# Design review: a minibinder for a probable tRNA sulfurtransferase

The target is a probable tRNA sulfurtransferase, or possibly one domain of it.

Target sequence: MMGMKALSLISGGIDSPVSSYLMLRKGVELVYLHFHSFPIVSRTSVYKVMQLVKLLSKYRSPSILYLIPLGEIQTYLRTRVDPRYLIILYRRFMLRIAEKIAEREEASAIVTGESLGQVSSQTLQNLKVIEEAIRIPILRPLIGLDKEEIVDIAKRIGTYEISIKPQEDCCTLFVPKRQITAARLEDIKRIEKDLPIKELVESALKKVEKVVVEYS

Starting binder sequence: DDDDGVFSKEELKEAFKKLLGNKKWKKKFLKEWELLAEDNDDEEEFEELARFLIKIFAQSYLLVVGDDDDQ

Predicted starting complex, target first:
Amino acid sequence: MMGMKALSLISGGIDSPVSSYLMLRKGVELVYLHFHSFPIVSRTSVYKVMQLVKLLSKYRSPSILYLIPLGEIQTYLRTRVDPRYLIILYRRFMLRIAEKIAEREEASAIVTGESLGQVSSQTLQNLKVIEEAIRIPILRPLIGLDKEEIVDIAKRIGTYEISIKPQEDCCTLFVPKRQITAARLEDIKRIEKDLPIKELVESALKKVEKVVVEYS
Amino acid sequence: DDDDGVFSKEELKEAFKKLLGNKKWKKKFLKEWELLAEDNDDEEEFEELARFLIKIFAQSYLLVVGDDDDQ
Repeated sequence: MMGMKALSLISGGIDSPVSSYLMLRKGVELVYLHFHSFPIVSRTSVYKVMQLVKLLSKYRSPSILYLIPLGEIQTYLRTRVDPRYLIILYRRFMLRIAEKIAEREEASAIVTGESLGQVSSQTLQNLKVIEEAIRIPILRPLIGLDKEEIVDIAKRIGTYEISIKPQEDCCTLFVPKRQITAARLEDIKRIEKDLPIKELVESALKKVEKVVVEYS
Repeated sequence: DDDDGVFSKEELKEAFKKLLGNKKWKKKFLKEWELLAEDNDDEEEFEELARFLIKIFAQSYLLVVGDDDDQ
């Protein structure tokens, strides 16, 4: 654990700050990455995430926070693919971008705030298909916890009150109510065959903002 | 796991269950395993998802739980 560096995908929700805390408590060095959709939506999630990273910097300071706009990818996909697959495709792009940032920072893993809750086999199938997009390991510190435990930790470390403030969720931008329930990898690969994946990933990376966040 | 021709689904479940010392993580794993078994009629699809479930629990367990967190 000591000497390990990982890239944490952080959002303004309750889960990802707790996931980050659990890794920090074990002595893992974190770099943070937040995806947003400014100017399609406001920068409210960015301000919220900066507050969360500031709190988490109590355990190791300073923190590096990468901010990457996802709007170009979201707009491109909205007009070219079956919208039922958008959430799967967004998450695959997010992981591809995260892997590039992790390589840049020499991080050996990506950390997410994903948990299984009361999952069906369709939810697990979708995670498997999403993870296939990259090779770097994904760590899911919350996978063994239930929601009550996650909330209790969030309250204890002070992130809960920030996380419950309203924000627009960029991960669901343009996503319809009816989504694919169990994505098949072959279907996703067929969709992606005609997409300029490398170019879209590199375009998003060119728009990256890197922020240094200190506790004090 | 690489031992596809030897281990049954139940053998994989029991082997991994023994590796999980933390009560809450063990309970959560078994709950998710049983939900997968209930949802899937296709033996091959179930085996793929069960192996993935084991993978995602194993990848994080030692990093999160460790000696300090067994309490």

All structures and binding effects here come from computation, not from measurement.

## 1. Proline in place of Asp67

The binder's Asp67 lies in a loop and has no lasting contact with the target. With proline there, predicted affinity is essentially unchanged. Proline finds no partner either, which may explain the indifference, and the starting sequence remains the working design.

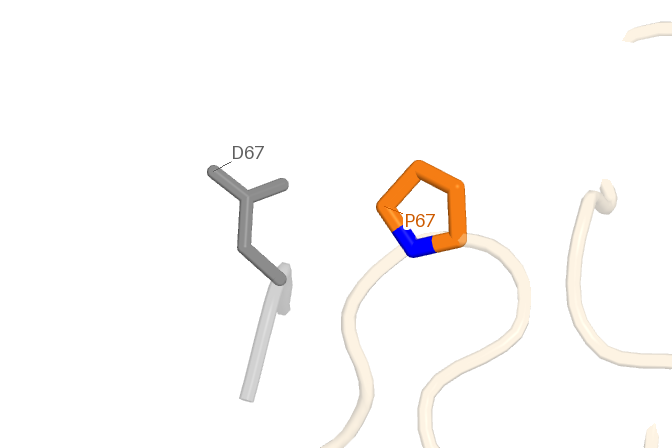
Proline (orange) in place of Asp67 (gray), with the old binder overlaid on the new pose and no target residue (otherwise blue) near enough to draw. Each close-up shows one of several predicted models, with close polar atoms joined by dashes; the discussion ignores those that don't recur across predictions.

## 2. Arginine in place of Lys28, leucine in place of Ile56, lysine in place of Asp69

In the binder's second helix, Lys28 hydrogen-bonds to the target backbone at Ile143 and Leu145 and rests against Gly144. Ile56, in its third helix, touches target Ile143, while its loop residue Asp69 forms a salt bridge with target Arg25.

Predicted affinity is higher, and this mutant becomes the working design. Arg28 bonds to the backbone of target Gly144 and pairs with target Asp146 and Glu149. Leu56 reaches target Arg140 as well as Ile143, and Lys69 has no steady partner. Arginine's broad, positively charged tip plausibly suits the acidic patch, but the three replacements cannot be credited separately.

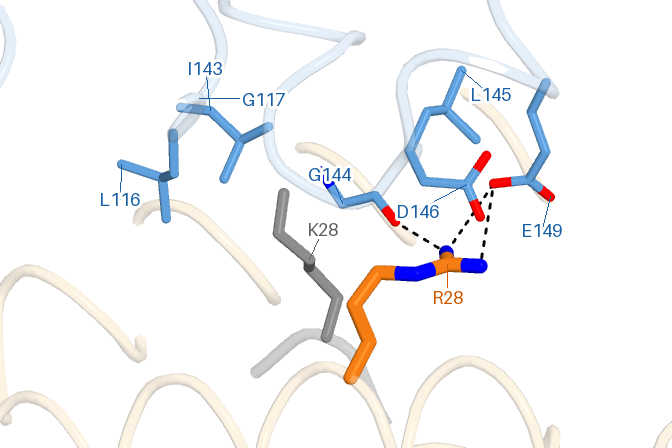
Arginine in place of Lys28, beside target Gly144, Asp146 and Glu149.

## 3. Phenylalanine in place of Val6

Val6 sits in a loop near the binder's amino terminus, with no consistent target contact. The phenylalanine mutant ranks about the same and is not kept. The ring also fails to settle on the target, so its extra nonpolar surface probably goes unused.

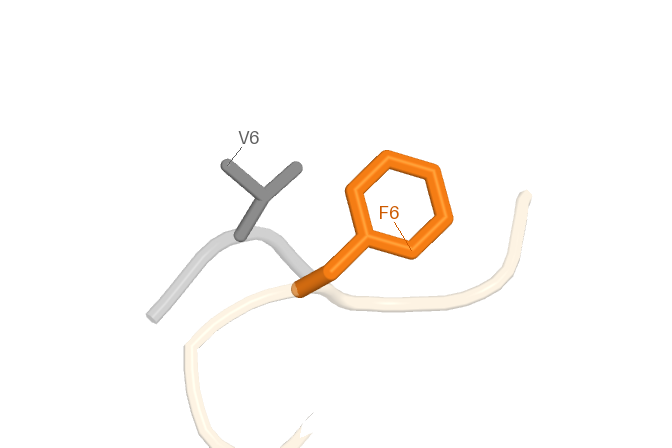
Phenylalanine in place of Val6, with no target residue close enough to show.

## 4. Tryptophan in place of Leu56, glutamine in place of Leu63, glutamate in place of Val65

All three positions belong to the binder's third helix. Leu56 lies against target Arg140 and Ile143, Leu63 meets target Met23 and Pro141, and Val65 grazes target Lys26.

Predicted affinity decreases sharply, and the working design stands. Trp56 spreads over target Leu124, Leu127, Lys128, Glu131 and Arg140, hydrogen-bonding to Glu131, while binder Phe52 loses most of its hold on that patch. Gln63 shifts to target Met1 and Leu139, and Glu65 stays peripheral. Crowding by tryptophan and the loss of a nonpolar side chain at 63 could both contribute.

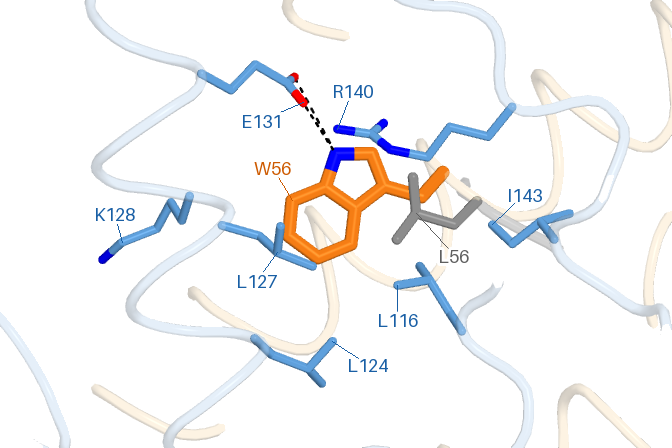
Tryptophan in place of Leu56, among target Leu124, Leu127, Lys128, Glu131 and Arg140.

## 5. Lysine in place of Leu63

Here the only change is to binder Leu63, which touches target Met23 and Pro141. The replacement is predicted to impair binding and is dropped. Lys63 lies along target Met1, Met4 and Met23 but leaves Pro141, and binder Arg28 loses its salt bridges. A charged group probably fits this nonpolar surface poorly, and the disturbance appears to spread across the interface.

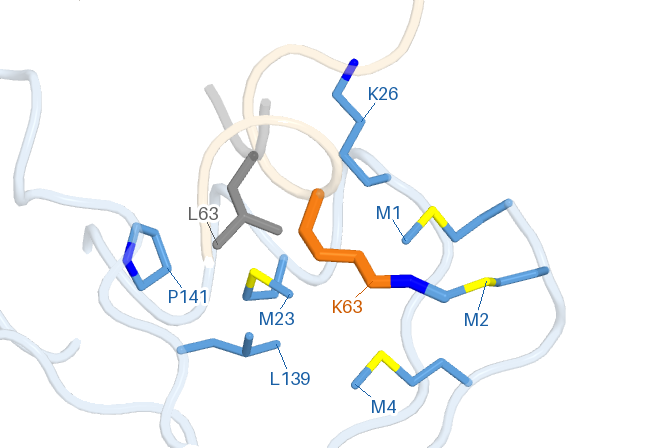
Lysine in place of Leu63, near target Met1, Met4, Met23 and Pro141.

## 6. Tyrosine in place of Phe52

Phe52, in the binder's third helix, covers target Leu124, Leu127, Lys128 and Glu131. Tyrosine leaves predicted affinity about level, so phenylalanine stays. The new ring keeps those neighbours and hydrogen-bonds to Glu131, while binder Leu56 loses touch with target Arg140. The added bond may only repay the cost of taking the hydroxyl out of water.

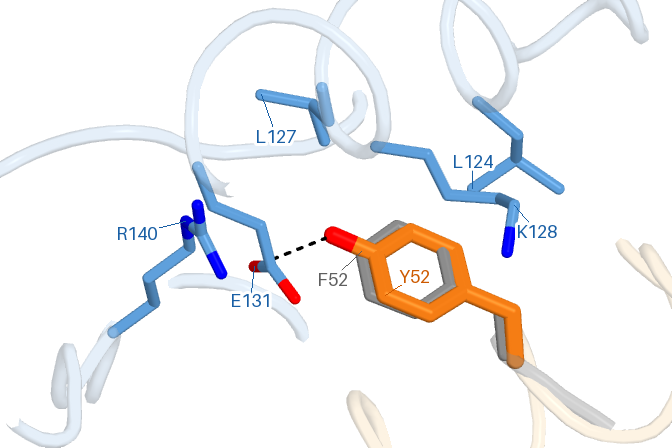
Tyrosine in place of Phe52, with target Leu124, Leu127, Lys128 and Glu131.

## 7. Proline in place of Leu49

The binder's Leu49 rests on target Leu124 and Gln125 from the third helix. This mutant ranks far worse and is set aside. Pro49 only brushes Leu124, and binder Arg28 loses its salt bridge to target Asp146. Proline lacks the backbone hydrogen used in helical bonding, so it probably distorts the helix as well as removing packing.

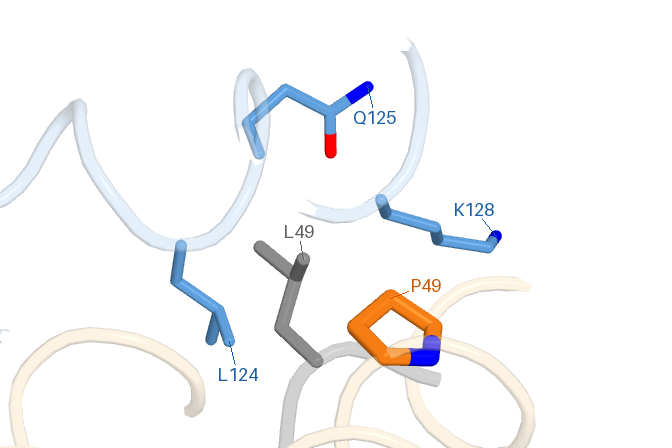
Proline in place of Leu49, near target Leu124, Gln125 and Lys128.

## 8. Serine in place of Trp25

Trp25, in the binder's second helix, lies over target Gly144. Predicted affinity is lower with serine, and tryptophan is retained. Ser25 makes no steady target contact. Glycine leaves the target backbone exposed, and a broad ring can presumably cover it where a short polar side chain cannot.

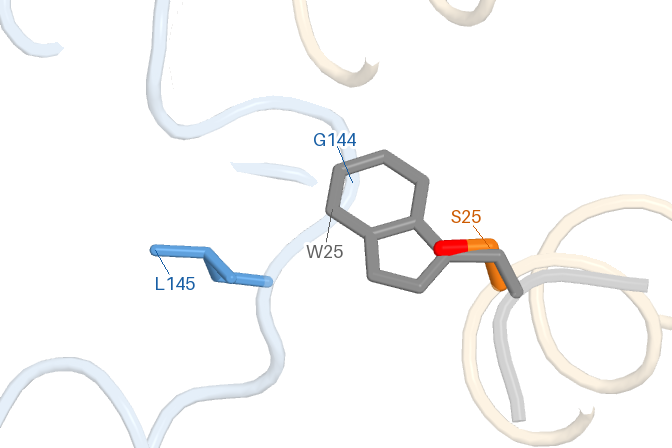
Serine in place of Trp25, with target Gly144 and Leu145.

## 9. Leucine in place of Phe57, proline in place of Gln59, proline in place of Gly66

In the binder's third helix, Phe57 contacts target Ile143 and Gly144, while Gln59 bonds to the target backbone at Ile138 and Arg140 and leans on Leu139. Binder Gly66, in the following loop, skims target Lys26.

The mutant ranks much worse and is not carried forward. It cannot be placed reliably on the target, so its contacts are unknown. Proline at 59 would remove the hydrogen-bonding side chain and could bend the helix, though the other replacements may share responsibility.

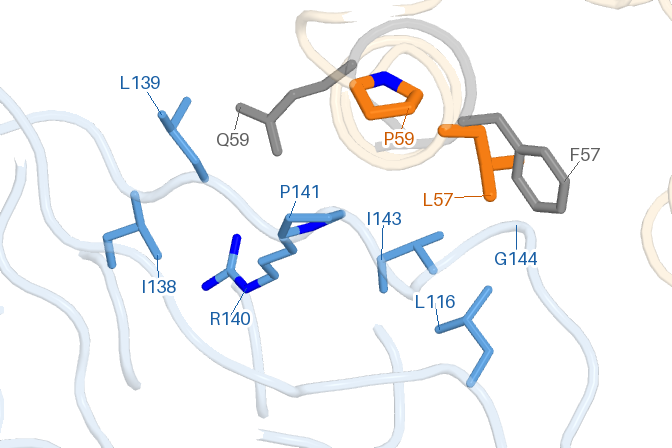
Proline in place of Gln59 and leucine in place of Phe57, overlaid on the earlier design's pose beside target Ile138, Leu139, Arg140 and Ile143.

## 10. Asparagine in place of Trp25, arginine in place of Ser60, tryptophan in place of Gly66

Binder Trp25 covers target Gly144, and binder Gly66 lightly meets target Lys26. Ser60, in the third helix, bonds to the target backbone at Pro141 and Gly144 and touches Ile143.

Together the replacements are predicted to impair binding, and none is kept. Asn25 has no stable partner. Arg60 lies against target Pro141, Ile143 and Leu145, bonding to the Ile143 backbone, and Trp66 rests on target Lys26. Losing Trp25 is costly alone and may be part of the problem here, along with the loss of serine's bonds.

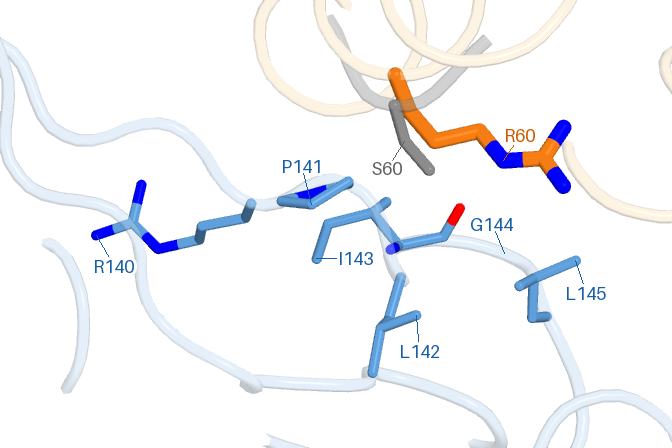
Arginine in place of Ser60, alongside target Pro141, Ile143, Gly144 and Leu145.

## 11. Glutamate in place of Leu63

This replacement puts an acid where binder Leu63 meets target Met23 and Pro141. Predicted affinity is far lower, so leucine stays. Glu63 touches only target Leu139, and binder Arg28 again loses its salt bridges. Since either charge does harm, the site most likely favors a nonpolar side chain.

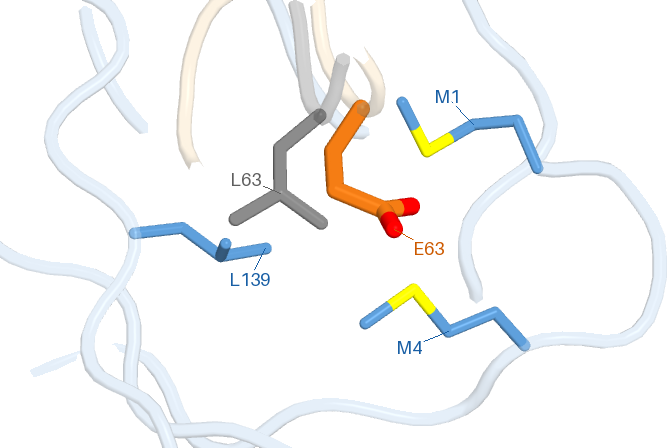
Glutamate in place of Leu63, with the old binder overlaid on the new pose near target Met1, Met4 and Leu139.

## 12. Tyrosine in place of Phe57

The binder's Phe57 sits against target Ile143 and Gly144. Adding a hydroxyl makes no appreciable difference to predicted affinity, and the working design is unchanged. Tyr57 keeps the same partners, suggesting that the shared ring does the work.

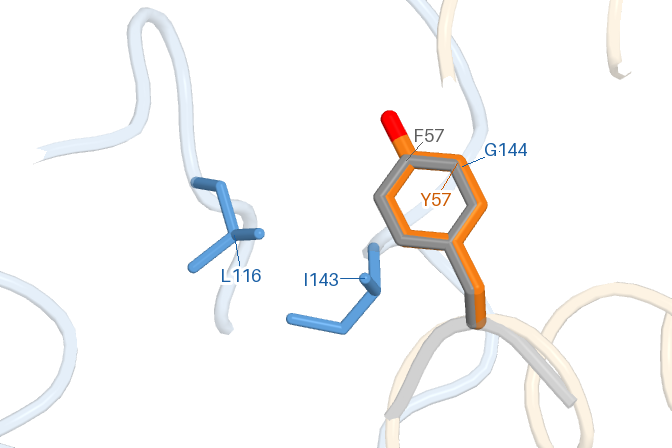
Tyrosine in place of Phe57, with target Leu116, Ile143 and Gly144.

## 13. Methionine in place of Leu62, alanine in place of Leu63, isoleucine in place of Val64

Near the end of the binder's third helix, Leu62 grazes target Lys26, Leu63 contacts target Met23 and Pro141, and Val64 also meets Pro141.

Predicted affinity decreases, and the mutant is discarded. Met62 has no steady contact, Ala63 touches target Met23 and Leu139, and Ile64 keeps Pro141 while its backbone bonds to target Lys26. Binder Arg28 loses its salt bridges once more. Alanine may be too small to fill leucine's space, although its effect is not isolated.

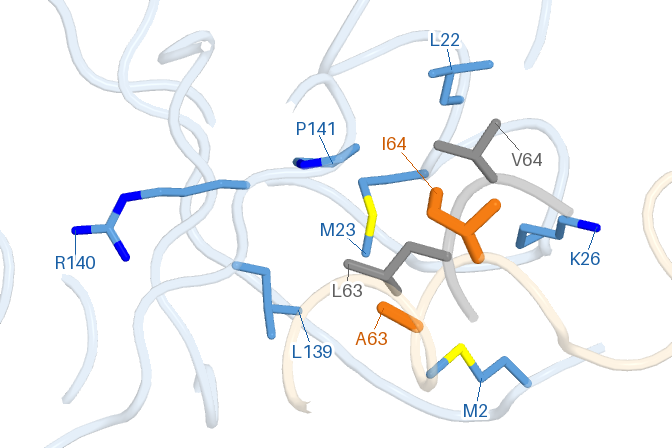
Alanine in place of Leu63 and isoleucine in place of Val64, near target Met23, Lys26, Leu139 and Pro141.

## 14. Arginine in place of Phe52

The ring of binder Phe52 spans a mixed patch of target Leu124, Leu127, Lys128 and Glu131. Arginine is predicted to improve binding, and it joins the working design.

Arg52 runs along Lys128 and forms a salt bridge with Glu131, which binder Lys55 gives up. Elsewhere, binder Val6 settles onto target Met4, Pro137 and Leu139. Since tyrosine's neutral bond to Glu131 brings no gain, charge pairing may be what helps, apparently outweighing the lost leucine contacts and the nearby positive charge of target Arg140.

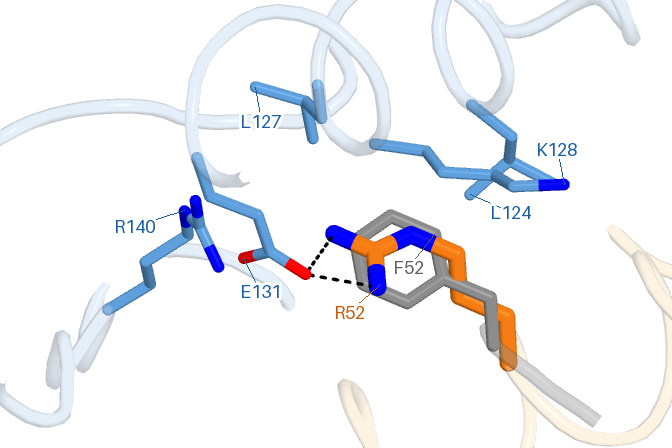
Arginine in place of Phe52, beside target Lys128, Glu131 and Arg140.

## 15. Leucine in place of Asp4, valine in place of Asn40, tyrosine in place of Phe57

The binder's loop residues Asp4 and Asn40 make glancing contact with target Pro137 and Ser121, respectively. Its Phe57 now touches target Leu116 as well as Ile143 and Gly144.

The mutant ranks roughly level with the working design and is not adopted. Leu4 only brushes Pro137, Val40 skims target Gln125, and Tyr57 keeps Ile143 and Gly144 without Leu116. The loop positions seem too peripheral for these nonpolar side chains to help.

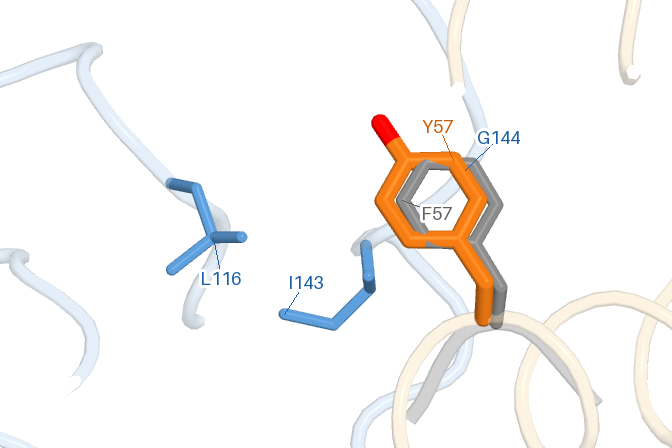
Tyrosine in place of Phe57, near target Leu116, Ile143 and Gly144.

## 16. Proline in place of Asp67

Binder Asp67 still has no lasting target contact in the working design. With proline, predicted affinity is much lower, and aspartate is retained. Pro67 just reaches target Lys26, and binder Phe57 loses target Leu116, but these small shifts do not explain so large a drop. The same replacement is neutral in the starting design, so tolerance in one background may not transfer to another.

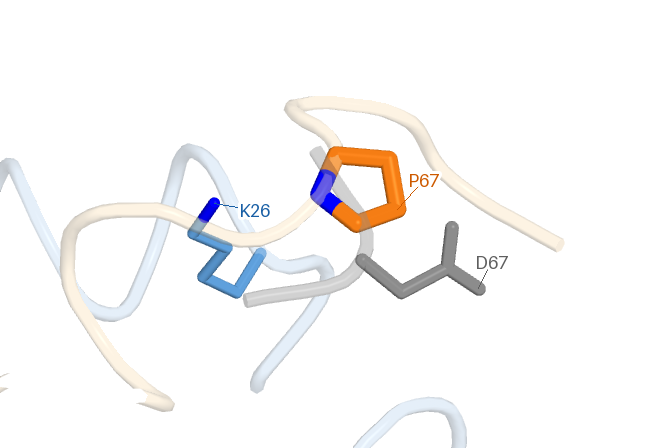
Proline in place of Asp67, with target Lys26.

## The final design

The best design is mutant 14, which ranks far better than the start and has a confidently predicted interface. It carries arginine in place of Lys28 and Phe52, leucine in place of Ile56, and lysine in place of Asp69.

Final sequence: DDDDGVFSKEELKEAFKKLLGNKKWKKRFLKEWELLAEDNDDEEEFEELARRLIKLFAQSYLLVVGDDKDQ

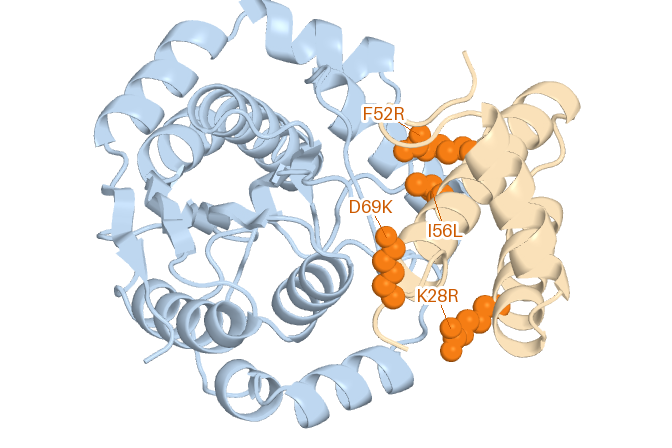
The whole final complex, with the target pale blue, the binder pale orange and side chains that differ from the start as orange spheres.

## What this target wants from a binder

The predictions favor nonpolar packing flanked by arginines that reach the target's acids. Binder Arg52 pairs with target Glu131 and is the only gain traced to a single replacement. Binder Arg28 pairs with target Asp146 and Glu149, though its benefit is inferred from a combined mutant.

For packing, they favor leucine at binder position 63 against target Met23, Leu139 and Pro141, a broad ring at 25 over target Gly144, and phenylalanine or tyrosine at 57 against target Ile143. The final model also sets binder Leu36, Leu49 and Leu53 around target Leu124, and uses binder Gln59 and Ser60 to hydrogen-bond to the target backbone between Ile138 and Gly144.

The predictions disfavor charge at binder position 63, a small polar residue at 25, proline in the third helix and, in the final background, proline at 67. Tryptophan at 56 is suspect, though never tried alone. Added nonpolar surface at loop positions 4, 6 and 40 brings no predicted gain.